Designing a minibinder against a Flavobacteriaceae tRNA_anti-like protein

The target is a tRNA_anti-like protein from Flavobacteriaceae, or possibly one domain of it: MLNKLLLNRSQIKKYLVLTLIVLITIVGYKYLYKEHRIIENEIPRYSLTAQQIYSEFNNDFEISQNKYGDKIIEVSGLVSEINETDITIDNKVFCQFTKQIINREQMNNSRIIVKGRLIGYDDLLEQVKLDQCLIN

The starting design is a 73-residue minibinder: PSKEEIIEILKEVKEILREMARILLEEEEKLKEEAKEKGPSKEIEEDMEEVKEELKIIRKRLLVVDRNILDLQ

Structure prediction before any mutation:
Amino acid sequence: MLNKLLLNRSQIKKYLVLTLIVLITIVGYKYLYKEHRIIENEIPRYSLTAQQIYSEFNNDFEISQNKYGDKIIEVSGLVSEINETDITIDNKVFCQFTKQIINREQMNNSRIIVKGRLIGYDDLLEQVKLDQCLIN
Amino acid sequence: PSKEEIIEILKEVKEILREMARILLEEEEKLKEEAKEKGPSKEIEEDMEEVKEELKIIRKRLLVVDRNILDLQ
Repeated sequence: MLNKLLLNRSQIKKYLVLTLIVLITIVGYKYLYKEHRIIENEIPRYSLTAQQIYSEFNNDFEISQNKYGDKIIEVSGLVSEINETDITIDNKVFCQFTKQIINREQMNNSRIIVKGRLIGYDDLLEQVKLDQCLIN
Repeated sequence: PSKEEIIEILKEVKEILREMARILLEEEEKLKEEAKEKGPSKEIEEDMEEVKEELKIIRKRLLVVDRNILDLQ
């Protein structure tokens, strides 16, 4: 465990490289031992708005992680940010896709429903995180 | 290395990423205040874009970390 980690602005590039190397090594190692899960045809266990899921995690992380973690959920709300492979809903739910998102300009500031696996919640960025997302 | 050891490494990476995000979020706020007081400039815009790009990278890496911790549990 790193005690008293002190960083400054000039070290950010260095640590971006270092964290990349560590993550590539771990992902490569895990790839040798991994099992596959197919999400595309799974029925979501829960359907919620972005504000609802955010509020549950912000109020009690442990209860929410036990309830929703590693489960397929459906989240609705307004697109607040869209990039090549991710969408953020209401600035509160970060959705990572596996494929490039098409027609991104047409989706900006529109209502959307996304299905994905719940990974967790980041209290610093105040966002719930989903991966393997699909637009419904 | 064991599953538990990999999870501990991932937690340490997570803390590094979170500290980097704190620094960048503070810098973003300082740049916003500077732009309000002095008006926008090319230097402020370039610095802001760099901060935002770095935060996007960190956000994705935090997701990778959390995903792998979840998968190993």

All structures and binding effects here are computed estimates, untested by experiment.

The binder's two helices meet two regions of the target. Along a largely hydrophobic target helix, binder Ile9, Leu10, Val13, Leu17 and Met20 cover a strip from target Ile12 to Ile26, while binder Glu50 and Glu54 face a basic patch at target Arg9 and Lys13. On the target's strands and loops, binder Arg59 and Leu63 rest against target Phe94, surrounded by salt bridges. Each mutant is made from, and compared with, the current lead, the best binder so far.

1. Arg18Leu, Leu24Val, Leu25Met and Glu54Leu together are predicted to be deleterious. The new leucines keep nonpolar contacts but give up salt bridges, to target Asp122 and Asp123 from position 18 and to target Arg9 and Lys13 from position 54. The shorter Val24 hardly reaches target Ile12, while Met25 still meets target Leu124. Lost charge pairing is a plausible cause.

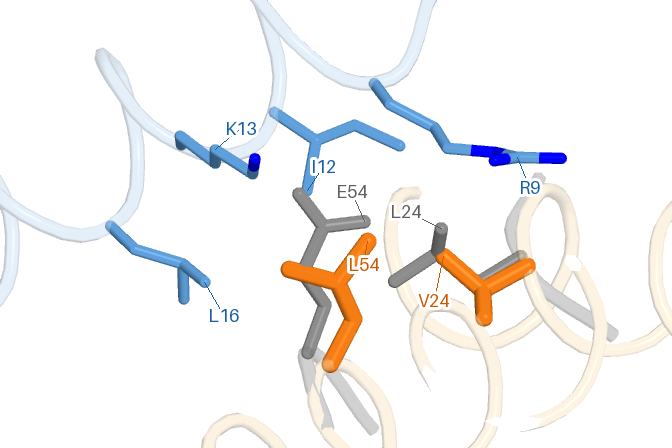
Glu54Leu and Leu24Val near target Arg9, Ile12, Lys13 and Leu16, with old side chains gray, new ones orange and target residues blue. These views use one predicted model apiece and draw its polar contacts as dashes; the text goes by what most predictions agree on, which may be fewer bonds.

2. The Lys56Asn and Asp71Trp mutant is inferior by the score. Binder Asn56 trades a salt bridge with target Glu81 for hydrogen bonds to target Asn83 and Asp86. The tryptophan lies against target Lys30 but cannot replace the aspartate's ionic links to that lysine and target Arg117.

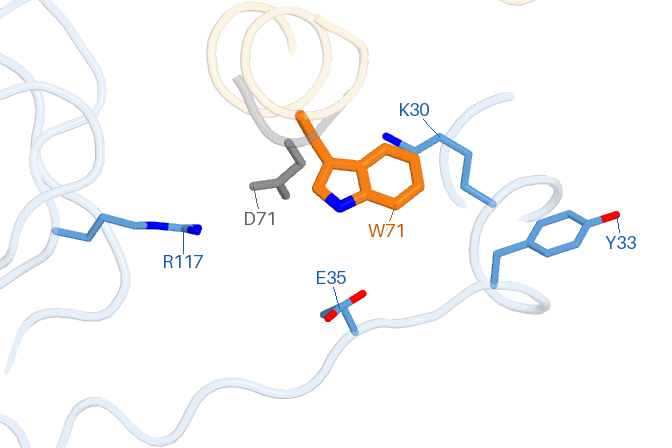
Asp71Trp beside target Lys30, Tyr33 and Arg117.

3. Pairing Lys60Arg with Asp71Leu is predicted to be damaging. Binder Lys60 hydrogen-bonds to target Thr85 and Gln96 and pairs with target Asp86, whereas arginine only grazes this area. Leucine also forfeits the salt bridges of binder Asp71, a second suggestion that an acid belongs there.

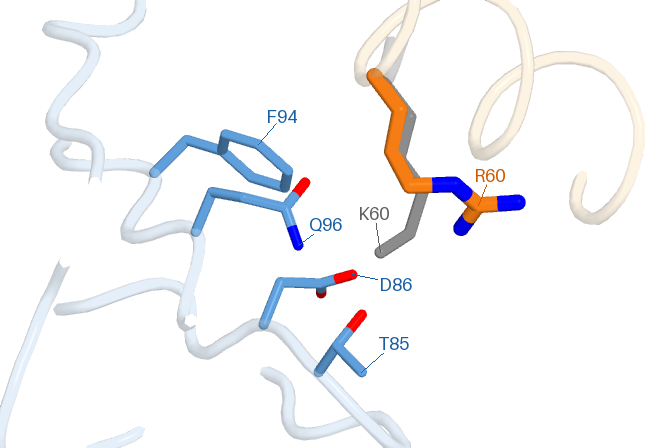
Lys60Arg with target Thr85, Asp86, Phe94 and Gln96.

4. With Glu54Gln, Lys60Asn, Leu70Lys and Asp71Trp, the mutant is far inferior by the score. Its placement on the target is too uncertain to read new contacts. Removing salt-bridging side chains while putting a charge where leucine met target Ile119 may be too much at once.

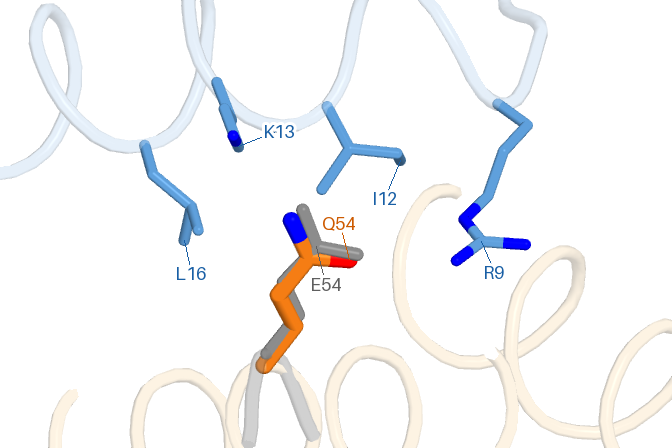
Glu54Gln with target Arg9, Lys13 and Leu16.

5. Glu54Gln, Lys60Arg, Arg67Ala and Leu70Met are jointly predicted to be beneficial, and this mutant becomes the current lead. Binder Ala67 gives up a salt bridge to target Asp131 but removes a positive charge close to target Arg117. Binder Met70 reaches that arginine while retaining contact with target Asp70 and Ile119. Binder Gln54 replaces its salt bridges with a hydrogen bond to target Arg9, and binder Arg60 pairs with target Asp86. Less repulsion and broader packing may explain the gain, though no substitution is tested alone.

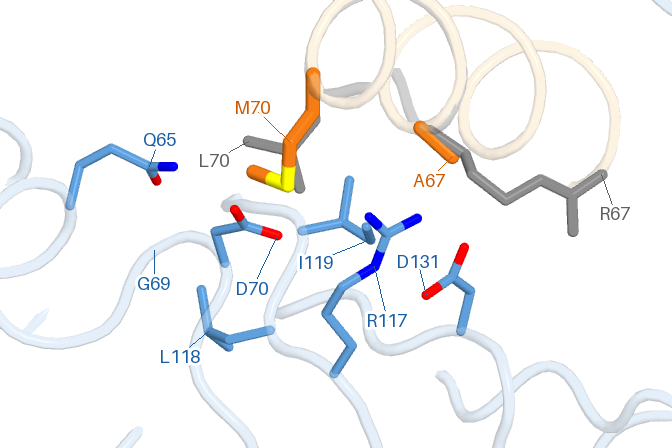
Leu70Met and Arg67Ala among target Asp70, Arg117, Ile119 and Asp131.

6. Gln54Leu with Ala67Arg is predicted to be strongly deleterious. Leucine touches target Arg9 but cannot hydrogen-bond to it as glutamine does. The restored arginine regains its bridge to target Asp131 and again sits near target Arg117, consistent with repulsion outweighing that bridge.

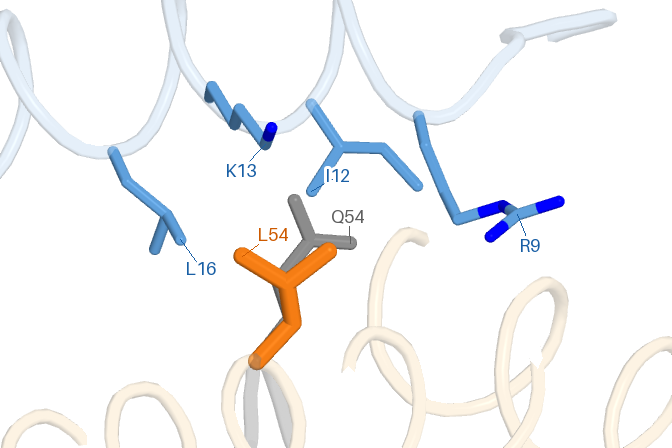
Gln54Leu facing target Arg9, Lys13 and Leu16.

7. The mutant carrying Arg18Lys and Leu63Phe is markedly inferior by the score. Binder Lys18 still pairs with target Asp123 but leaves target Leu124. The phenylalanine adds contacts with target Ile119, Leu130 and Asp131, yet binder Lys56 and Arg59 lose their bridges to target Glu81. The larger ring may disturb the neighboring fit.

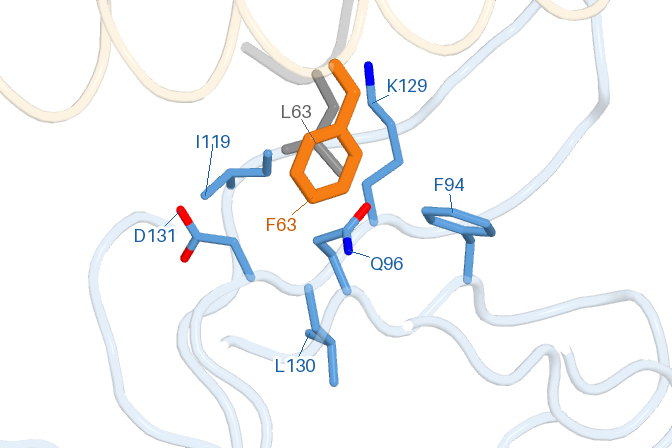
Leu63Phe with target Phe94, Gln96, Ile119 and Lys129.

8. Ile9Leu and Arg22Val are predicted to be neutral and are not carried forward. Binder Leu9 keeps target Ile26 and adds target Val22, while valine touches target Leu124 as the arginine does. Both sites seem to accept another nonpolar shape.

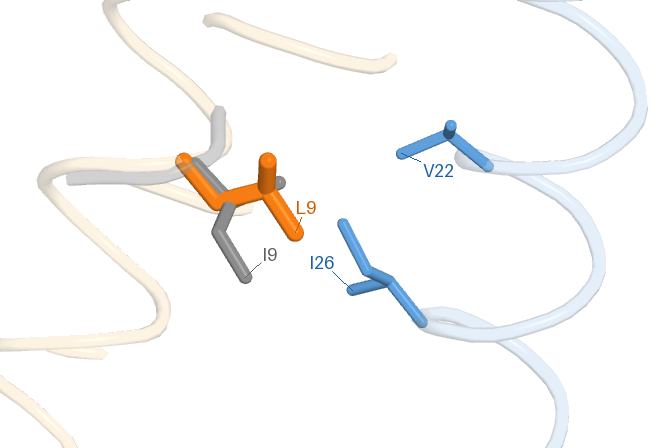
Ile9Leu beside target Val22 and Ile26.

9. Combining Glu19Asn and Arg61Lys gives a mutant that is superior by the score and becomes the current lead. Binder Asn19 exchanges packing against target Leu7 for a hydrogen bond to the backbone of target Asn3. Binder Lys61 keeps the hydrogen bond to the backbone of target Leu16 but releases target Thr19 and Leu20. Elsewhere, binder Glu27 and Asp47 gain salt bridges to target Arg9, so part of the benefit may be indirect.

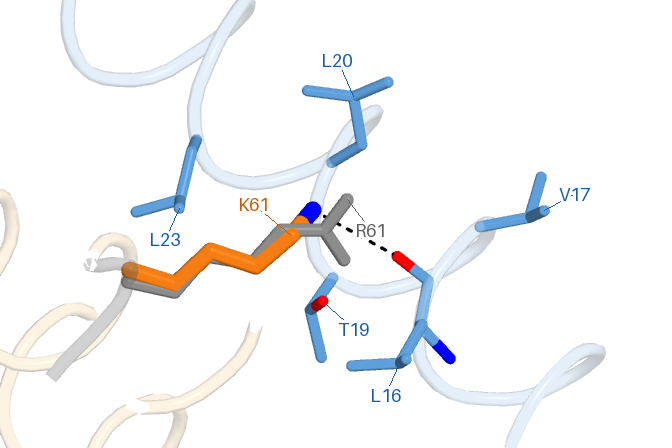
Arg61Lys along target Leu16, Thr19, Leu20 and Leu23.

10. Pro1Ile, Leu10Ala, Glu50Met and Arg60Pro are predicted to be damaging as a set. Binder Ile1 loses target Tyr29 and Tyr33, the alanine scarcely reaches target Ile26, and the methionine drops the bridges to target Arg9 and Lys13. Binder Pro60 touches target Phe94, but proline may strain the second helix.

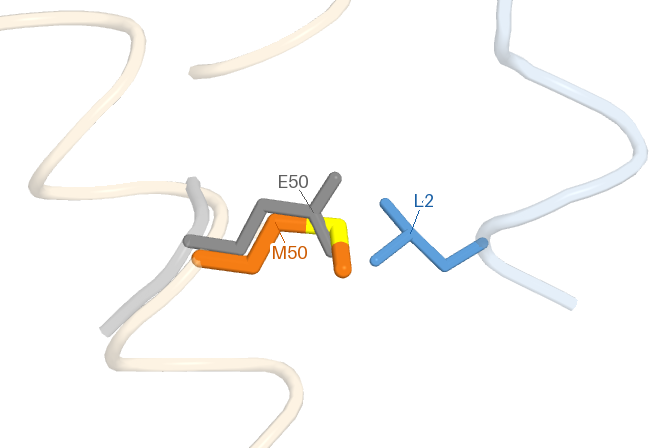
Glu50Met with target Leu2, the old binder overlaid on the new pose.

11. The Ile9Val, Glu12Met, Leu63His and Met70Tyr mutant is far inferior by the score. No reliable bound arrangement emerges, so contacts cannot explain the result. In the current lead, binder Leu63 and Met70 sit against the target's strands, where polar histidine or bulky tyrosine might fit poorly.

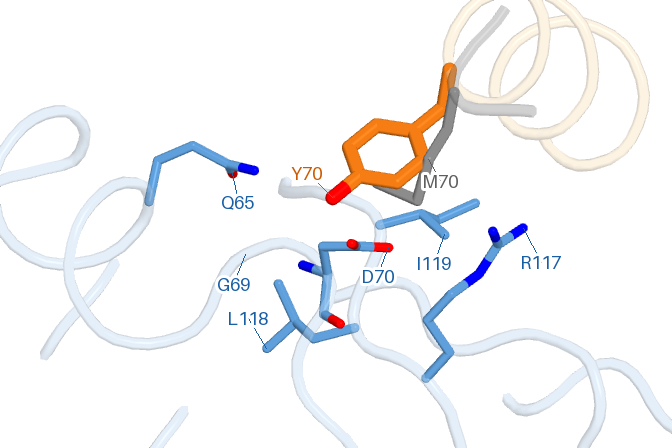
Met70Tyr with target Gly69, Asp70, Arg117 and Ile119.

12. Introducing Leu10Lys, Ala21Val, Lys56Asn and Arg59Ile is predicted to be deleterious. Binder Val21 gains contact with target Leu124, and binder Ile59 still covers target Phe94 and Leu125. However, the bridges to target Glu81 vanish, position 10 leaves target Ile26, and the binder shifts, bringing its Asp71 near target Asp70. Those bridges may help hold the orientation.

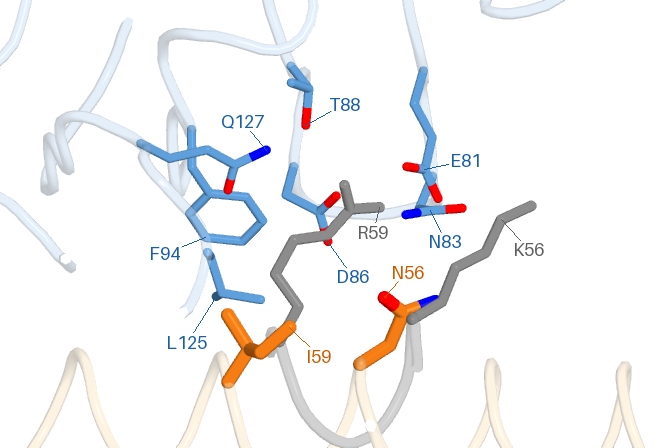
Arg59Ile and Lys56Asn near target Glu81, Asn83, Phe94 and Leu125.

13. Arg18Lys, Glu27Arg, Asp66Glu and Ala67Ile are predicted to be severely damaging. Binder Lys18 again loses target Leu124, and charge reversal at position 27 breaks the bridge to target Arg9. These losses may dominate, since binder Glu66 still pairs with target Lys129 and the isoleucine adds packing against target Ile119 and Asp131.

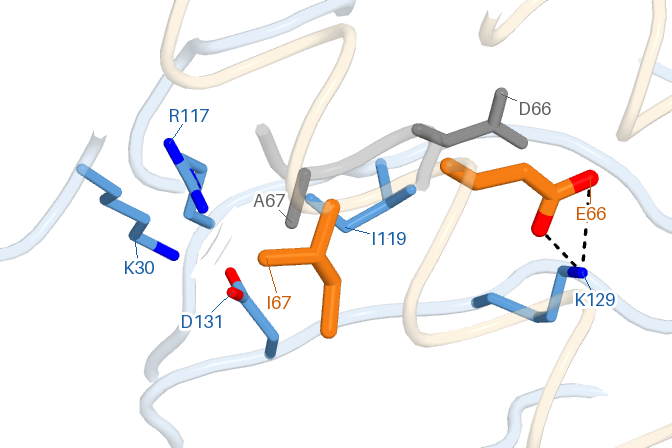
Ala67Ile and Asp66Glu with target Arg117, Ile119, Lys129 and Asp131.

14. Ile23Gln with Ser41Thr is predicted to be tolerated, with no clear gain, so the current lead stays. Binder Gln23 keeps contact with target Leu7 and adds hydrogen bonds to the backbone of target Leu5 and Leu7, perhaps only repaying the cost of shedding water. Binder position 41, in a loop, makes no lasting contact either way.

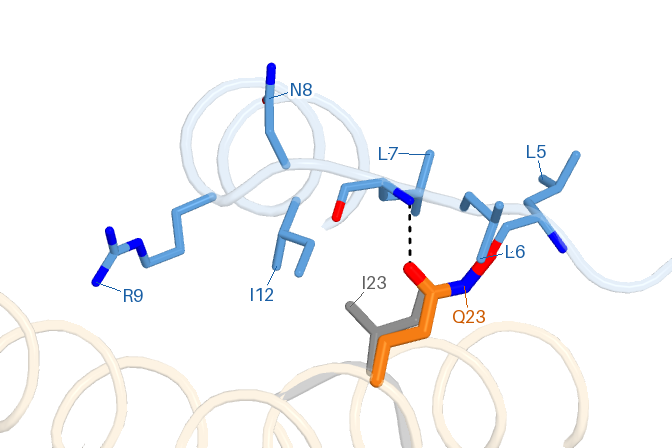
Ile23Gln beside target Leu5, Leu6 and Leu7.

15. Leu10Asn, Asn19Glu, Arg60Glu and Val65Tyr leave the mutant greatly inferior by the score. Binder Glu19 loses the hydrogen bond to target Asn3, and binder Glu60 approaches target Asp86, probably repelling it. Binder Asn10 still touches target Ile26. The tyrosine hydrogen-bonds to the target backbone but may crowd binder Val13 and Lys61, which both lose target Leu23.

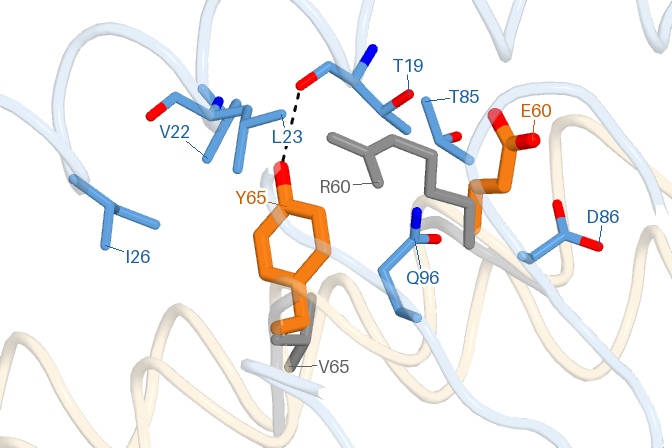
Arg60Glu and Val65Tyr with target Thr19, Leu23, Asp86 and Gln96.

16. The combination of Leu17Met, Leu25Val, Glu27Lys and Arg59His is predicted to be highly deleterious. Binder positions 17 and 25 lose target Thr19 and Leu124 respectively, and positions 27 and 59 lose their bridges to target Arg9 and Glu81. The binder shifts, and the histidine's new hydrogen bond to target Asp122 apparently cannot compensate.

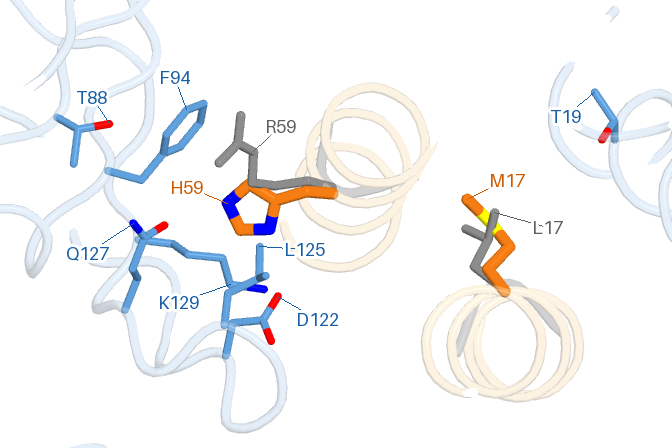
Arg59His and Leu17Met with target Thr19, Phe94, Asp122 and Leu125.

The best design overall is mutant 9, which carries Glu19Asn, Glu54Gln, Lys60Arg, Arg61Lys, Arg67Ala and Leu70Met. It is far superior to the start by the score, and its interface is modeled with confidence.

Its sequence is: PSKEEIIEILKEVKEILRNMARILLEEEEKLKEEAKEKGPSKEIEEDMEEVKEQLKIIRRKLLVVDANIMDLQ

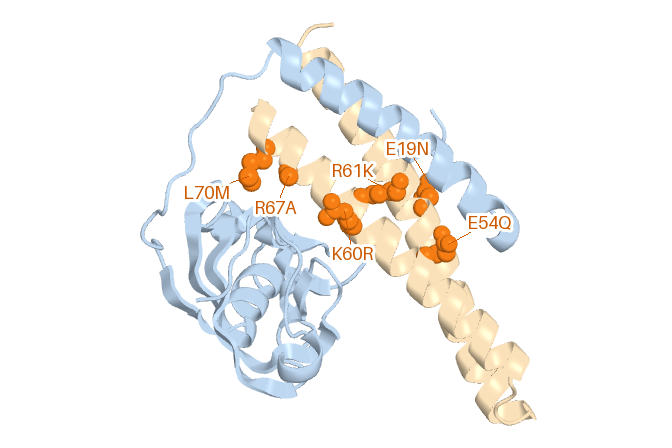
The final complex, with the target pale blue, the binder pale orange and side chains that differ from the start as orange spheres.

The predictions favor a binder that holds both target regions, although every mutant combines substitutions, so single-position preferences are inferences. Nonpolar side chains at binder positions 9, 10, 13, 17, 20 and 65 cover the target helix, while binder Leu63 and Met70 fit the strands. Around them, the favored charges complement the target's: acids at 27, 47 and 50 for target Arg9 and Lys13, at 66 for target Lys129 and at 71 for target Lys30 and Arg117; bases at 56 and 59 for target Glu81; and arginine at 18 for target Asp123 and Leu124. Binder Asn19 and Lys61 supply hydrogen bonds to the target backbone, and a small neutral residue suits position 67. The predictions disfavor like charges near target Arg117 or Asp86, rings at binder positions 63, 65 and 70, proline within the second helix, and trading the favored salt bridges for nonpolar bulk.